Scientist: The target is an Rpn family recombination-promoting nuclease/putative transposase from Bacillaceae.

Target sequence: MDFYGIDTAPIVGVEPTDLPVIDVNDSRMDFVFLLEDDSYLHIEFQTTFKISDLERFKLYDAALYDQKKRRIYTYVVYGADINEAEEFLDHGSIQYRAHAIYMKGYDGDVIFDRLAKKIHNRETLTDEEQLQLIFLPLMHTKKEREELATDVVELAHQIEDENQRFRLIGATVGIGDKFLADSYIKKCWRC

Starting minibinder: NREEDRYEQYQMYQAIKILLRLQEERGVNFSPLVLWFIRDFLRSKNPENRLFGIKLLKEFGRYFKGEEYEEIKELAKRVAEIERKER

Folding the sequences together gives this model.
């Protein structure tokens, strides 16, 4: 599967993210998918970059491996304001890599309109189009982030297929929360 | 019943928690959207989703008021009666 630089075996299932995790800042992994080759695809969404984020993801992956004993491939999707992020930690006996994906190259308003037309025509979204909808709040937009995040959730709610609808509402709200919090903080420090 | 069904319910539960927290913190009115989600579960063809809708309404009911909420409570009562008859 090769969507937005994610180059892994096909997804065949999902893993609940309520596994015990060492709590450093946020006690919950964003998404964990079971792949066809019995490995995990771990995806995190970030609106900022801090090296402590990579250290947290390392701890998440270590805890997940301790419980499940499966290989883990971790990708971090960075919002459109992020130009560059570190992908590698070298702590000597521990080395950790998470592949960065940057949304700065995508026009969220164009993609939103394309997906909206398809959904309003009652068409089922492809796997790529589902990822586009999920990543959309992180892409470039002329809208306010809060407005885009809300618009994306409302668009997901219009999806005809019940299973796809519920899945995508959950995913898009989760990402919207990350944006809404960051946008609010950014607004306050300008005061 | 399958892991995917449970994952979808788990994701929606977390989504509703997020929306209601944002409503409290930011003053954005997400109540109509959350009630739409709960209604969708209550009307699902899958009986486990209908029962999940009842659980959502019970847990988050304190966040809602008004006629739409009362209508959804009546829908949940009808769903609960139907599920008991299938016993």
């Amino acid at each position: 599967m090769d969507f937005y630089g994610i180059d892994t075996a096909p997804i065949v299932g999902v893993e609940p993210t309520d596994l015990p995790v060492i709590d450093v800042n946020d006690s919950r992994m964003d998404f964990v998918f079971l792949l066809e080759d019995d490995s995990y695809l771990h995806i995190e969404f970030q609106t900022t970059f801090k090296i402590s984020d990579l250290e947290r993801f390392k701890l998440y992956d270590a805890a997940l491996y301790d419980q499940k004993k499966r290989r883990i491939y971790t990708y971090v999707v960075y919002g459109a304001d992020i130009n560059e992020a570190e992908e590698f930690l070298d702590h000597g006996s521990i080395q950790y890599r998470a592949h960065a994906i940057y949304m700065k190259g995508y026009d969220g308003d164009v993609i939103f309109d394309r997906l909206a037309k398809k959904i309003h025509n009652r068409e089922t979204l492809t796997d790529e189009e589902q990822l586009q909808l999920i990543f959309l709040p992180l892409m470039h937009t002329k809208k306010e982030r809060e407005e885009l995040a809300t618009d994306v959730v409302e668009l997901a709610h219009q999806i005809e297929d019940e299973n796809q609808r519920f899945r995508l509402i959950g995913a898009t709200v989760g990402i919207g929360d990350k944006f809404l919090a960051d946008s609010y903080i950014k607004k306050c420090w300008r005061c | 019943n399958r892991e995917e069904d449970r994952y979808e319910q788990y994701q929606m539960y977390q989504a509703i928690k997020i929306l209601l927290r944002l409503q409290e913190e930011r003053g954005v009115n997400f109540s109509p959207l959350v009630l739409w989600f709960i209604r969708d579960f209550l009307r699902s063809k899958n009986p486990e989703n209908r029962l999940f809708g009842i659980k959502l309404l019970k847990e988050f009911g304190r966040y809602f008021k008004g006629e739409e909420y009362e209508e959804i409570k009546e829908l949940a009562k009808r769903v609960a009666e139907i599920e008991r008859k299938e016993r």

Every structure here, and every gain, loss or tie, is a computational estimate rather than a measurement.

What does E8I do? The binder's E8, in helix 1, lies against target N163 and forms a salt bridge with R167.

Colleague: The predicted effect is positive, and this variant becomes the reference, the design that substitutions are made on and compared with. I8 rests on target F166, while binder N49 loses its hydrogen bond to target E162. Covering an aromatic ring with a nonpolar side chain probably outweighs the lost polar contacts.

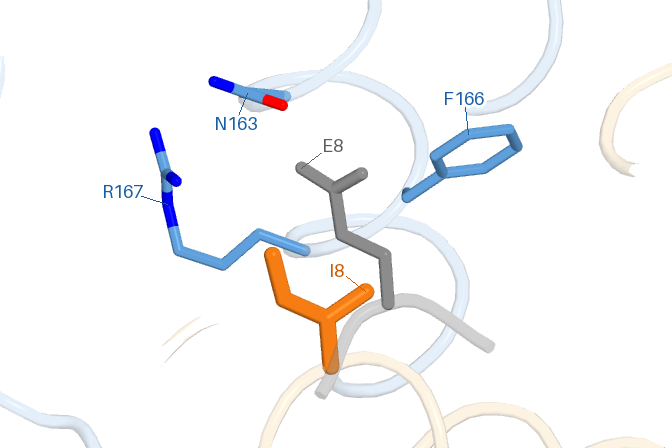
E8I is shown with the old side chain in gray, the new one in orange, and target N163, F166 and R167 in blue. Dashes in these pictures mark polar contacts in a single prediction; the discussion ignores those that don't recur across predictions.

Scientist: And Y10R? In the reference, this helix 1 tyrosine has no consistent contact with the target.

Colleague: The predicted effect is neutral, so Y10 stays. R10 forms a salt bridge with target D18, and binder N49 regains its bond to target E162. These interactions may only just repay the cost of shedding water.

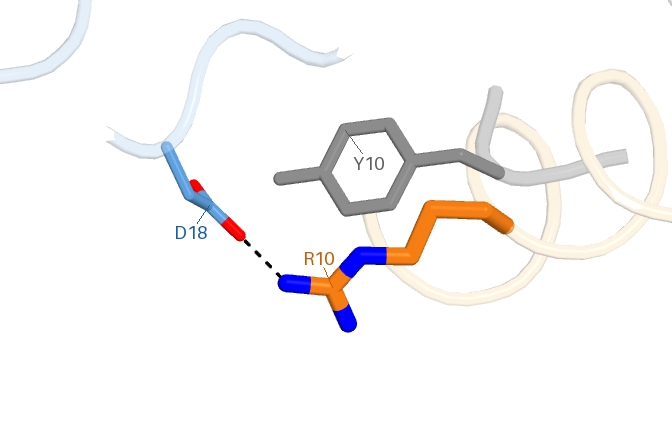
Y10R is shown beside target D18.

Scientist: Farther along helix 1, R26 pairs with target E146. What about R26Y?

Colleague: It comes out behind in the prediction and is dropped. The binder has no reliable placement, so new contacts can't be read. Tyrosine cannot preserve the salt bridge, which may matter in this background.

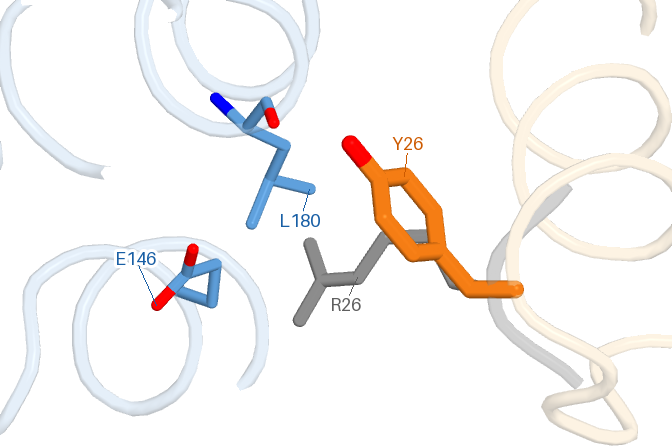
R26Y is overlaid on the earlier design's pose, near target E146 and L180.

Scientist: How does E4K/S44T fare? E4 in helix 1 forms a salt bridge with target R167, and the binder's loop residue S44 hydrogen-bonds to target E162.

Colleague: The pair is strongly disfavored by the calculation, with no trustworthy pose, and neither is kept. Lysine could repel target R167, and threonine's extra methyl could crowd the loop, but their effects can't be separated.

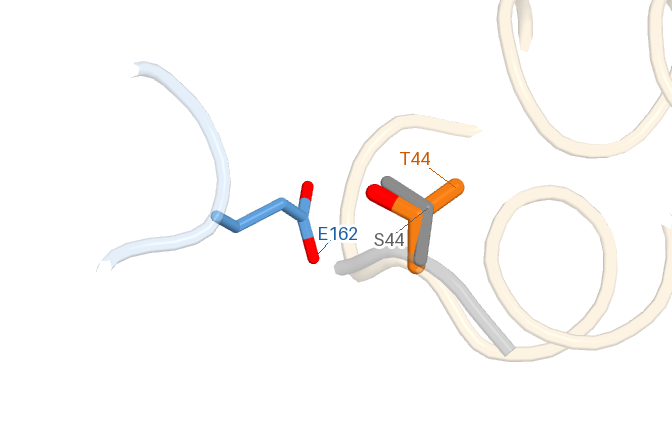
S44T is overlaid on the earlier design's pose, beside target E162.

Scientist: Take R26Y/L33M. Binder R26 has its bridge to target E146, while L33 in helix 2 only grazes target V153 and E154.

Colleague: This variant is more likely to bind, by the model, and becomes the reference. Y26 lies against target A181, Y184 and I185, and M33 settles onto target V153 and E154. Binder N49 again bonds to target E162. Since R26Y alone loses ground, flexible methionine may permit a fit that brings the tyrosine to that nonpolar patch. What L33M does alone is unknown.

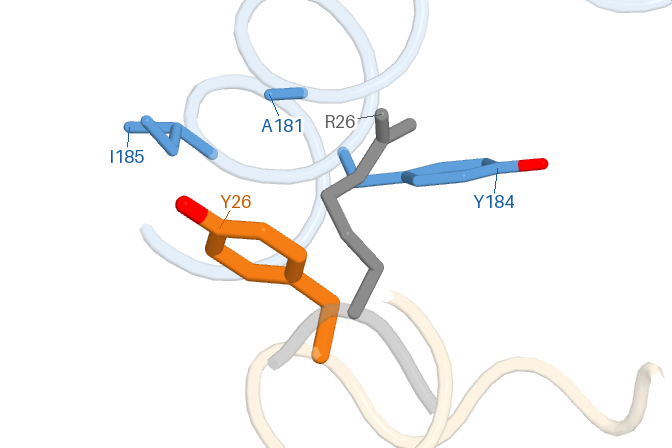
R26Y is shown with target A181, Y184 and I185, with the old binder laid onto the new pose.

Scientist: What about M12I/I18L, both in helix 1? M12 contacts target F166 and I169, and I18 contacts target V173 and D177.

Colleague: The predicted effect is strongly negative, so both original residues stay. No dependable arrangement emerges. Both substitutions remain hydrophobic but alter branching, which suggests that shape matters at one or both sites.

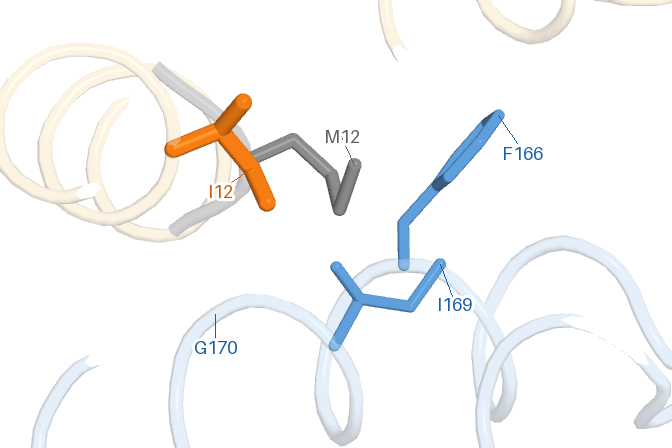
M12I is shown with target F166, I169 and G170.

Scientist: Q14, also in helix 1, just brushes target R28. What happens with Q14R?

Colleague: It is disfavored by the calculation and set aside. R14 skims target T17, R28, M29 and D30 without a firm interaction. A positive charge near target R28 might be unwelcome, though such faint contacts explain little.

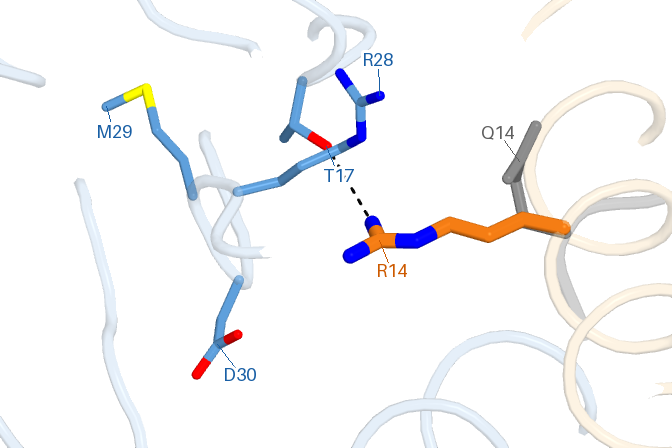
Q14R is shown with target T17, R28, M29 and D30.

Scientist: And S44R, replacing the loop serine that hydrogen-bonds to target E162?

Colleague: That variant is much less likely to bind, by the model, and is discarded. Its pose is uncertain. Although arginine could in principle pair with the glutamate, it may be too bulky here or be repelled by target R165.

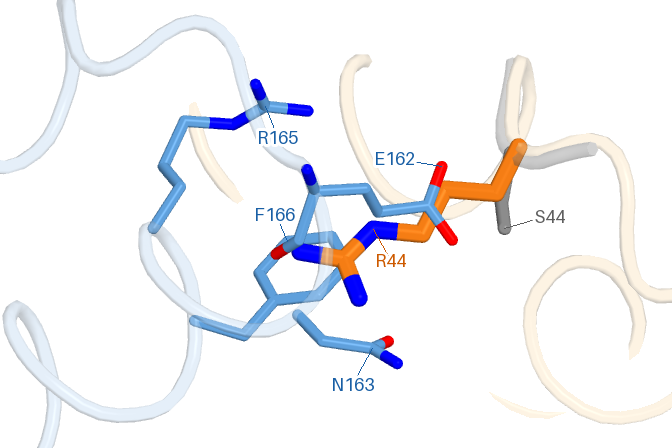
S44R is overlaid on the earlier design's pose, near target E162, N163, R165 and F166.

Scientist: A15 in helix 1 sits against target V173. What does A15L do?

Colleague: It comes out far behind in the prediction, so alanine stays. The model finds no convincing way to seat the binder. The helices probably approach too closely here to leave room for leucine.

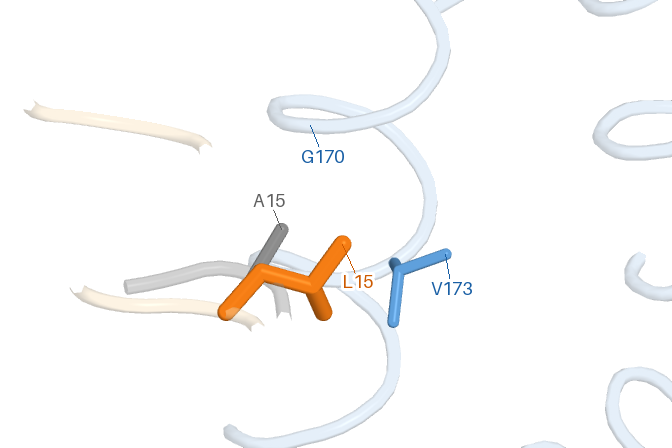
A15L is shown with target G170 and V173.

Scientist: Consider Y26F/M33G. Binder Y26 touches target A181, Y184 and I185, and binder M33 touches target V153 and E154.

Colleague: The calculation heavily disfavors it, and the reference holds. F26 keeps only target Y184, G33 makes no lasting contact, and binder M12 loses target F166. Glycine removes a packing side chain and may loosen helix 2, but the missing tyrosine hydroxyl could also contribute.

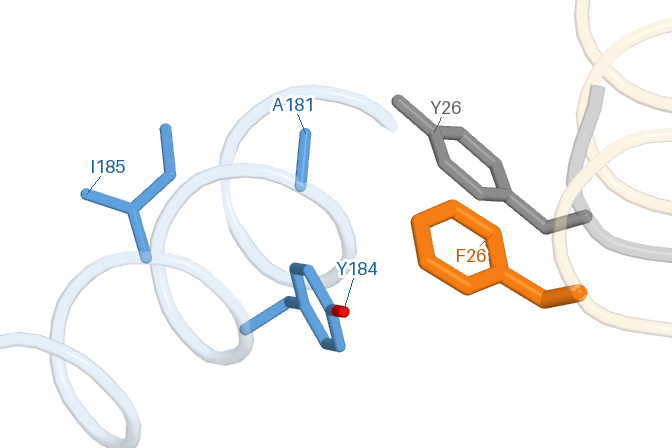
Y26F is shown with target A181, Y184 and I185.

Scientist: What about S44A/N49Y? The binder's S44 in the loop and N49 in helix 3 both hydrogen-bond to target E162.

Colleague: The pair comes out ahead in the prediction, and both are carried forward. A44 hardly reaches target E162, but Y49 lies across target E162, N163 and F166 and hydrogen-bonds to N163. Binder N46 gains a backbone hydrogen bond to target E162. The ring's broad contact plausibly more than replaces the old bonds, though neither substitution can be credited alone.

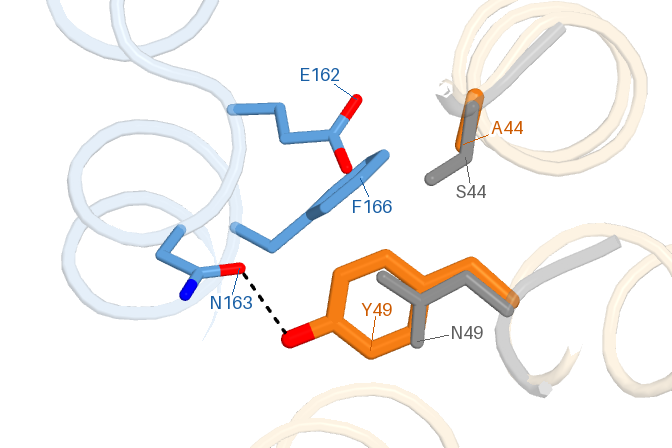
S44A/N49Y is shown with target E162, N163 and F166.

Scientist: W36 in helix 2 leans on target H157. How does W36K compare?

Colleague: It is favored by the calculation and becomes the reference. K36 still leans on that histidine, and binder K45 gains contact with target E162. Lysine's slimmer chain may supply enough packing while letting the nearby loop settle, although the contacts don't establish the cause.

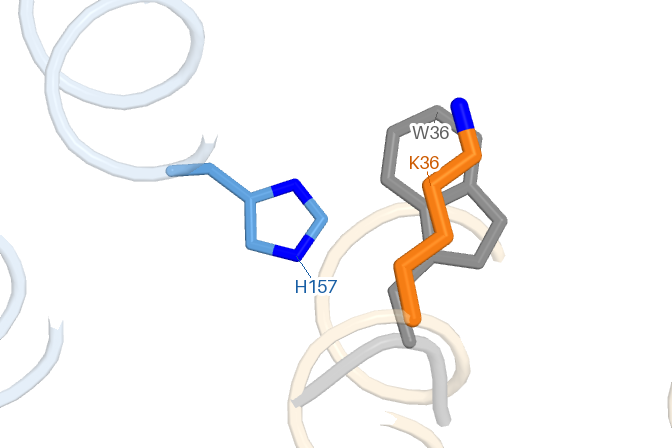
W36K is shown beside target H157.

Scientist: And L22Q? This helix 1 leucine nestles against target L180, A181 and Y184.

Colleague: The predicted effect is negative, so leucine remains. Q22 hydrogen-bonds to target D177 and retains L180, but gives up the other two, and binder F30 loses target T150. One polar bond seems a poor trade for covering this hydrophobic patch.

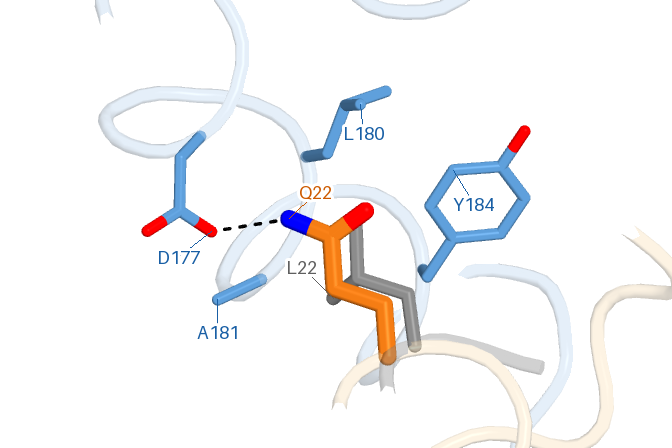
L22Q is shown with target D177, L180, A181 and Y184.

Scientist: The binder's loop residue V28 touches target Y184. What does V28I give?

Colleague: A variant less likely to bind, by the model, so it isn't kept. I28 still touches target Y184, but binder L22, Y26 and F30 lose target Y184, A181 and T150, respectively. The extra carbon probably nudges these neighbors out of place.

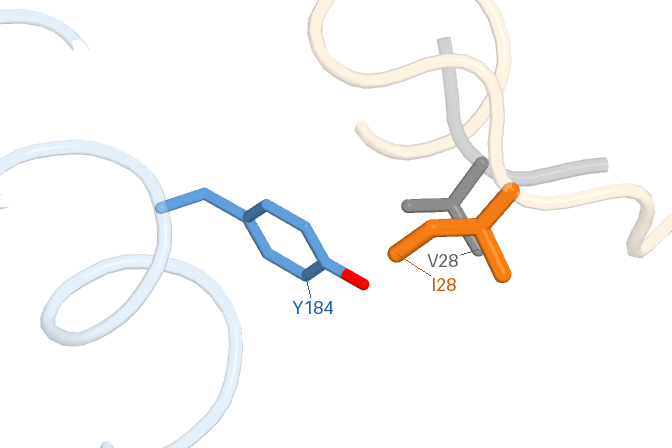
V28I is shown beside target Y184.

Scientist: What about F30R? F30, in helix 2, rests against target T150 and Y184.

Colleague: It falls behind in the prediction, and phenylalanine stays. R30 hydrogen-bonds to target T150 but leaves Y184. Binder L22, K36 and K45 also lose their packing against target Y184, H157 and E162, respectively. The ring appears to help seat the wider interface.

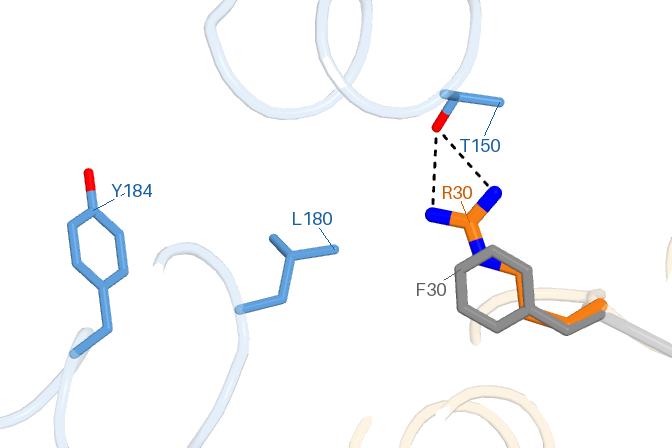
F30R is shown with target T150, L180 and Y184.

Scientist: Which design is best overall?

Colleague: The one carrying E8I/R26Y/L33M/W36K/S44A/N49Y. It comes out far ahead of the starting design in the prediction, with a confidently modelled interface.

Its sequence: NREEDRYIQYQMYQAIKILLRLQEEYGVNFSPMVLKFIRDFLRAKNPEYRLFGIKLLKEFGRYFKGEEYEEIKELAKRVAEIERKER

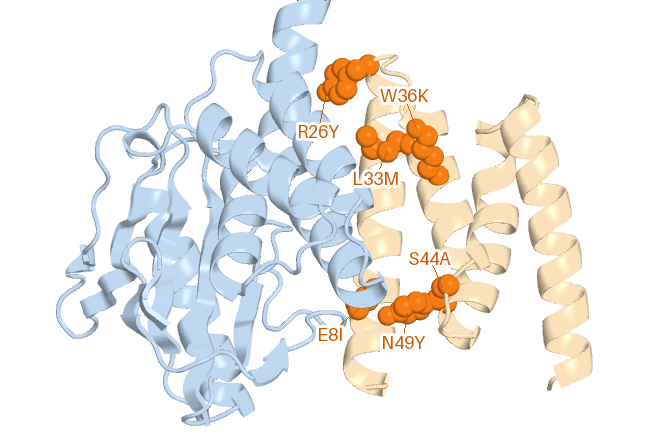
The whole complex has the target in pale blue and the binder in pale orange, with side chains that differ from the start as orange spheres.

Scientist: So what does this target want from a binder?

Colleague: The predictions favor closely fitted nonpolar side chains along its helices. Binder I8, M12, F37, F41 and Y49 cover the region of target F166 and I169. A small residue at binder position 15, alongside I18 and L19, meets target V173. Binder L22, Y26, V28 and F30 surround target Y184, with Y26 favored in the company of M33, which reaches target V153 and E154.

Charged partners complete the modelled interface: binder E4, R21 and D40 pair with target R167, D177 and R165, respectively. On the binder, lysine is favored over tryptophan at 36, and alanine at 44 is favored together with tyrosine at 49.

The predictions argue against added bulk at binder positions 15 and 28, arginine at 14 or 44, and trading the packing at 22 or 30 for a hydrogen bond. They also disfavor E4K/S44T, M12I/I18L and Y26F/M33G as pairs.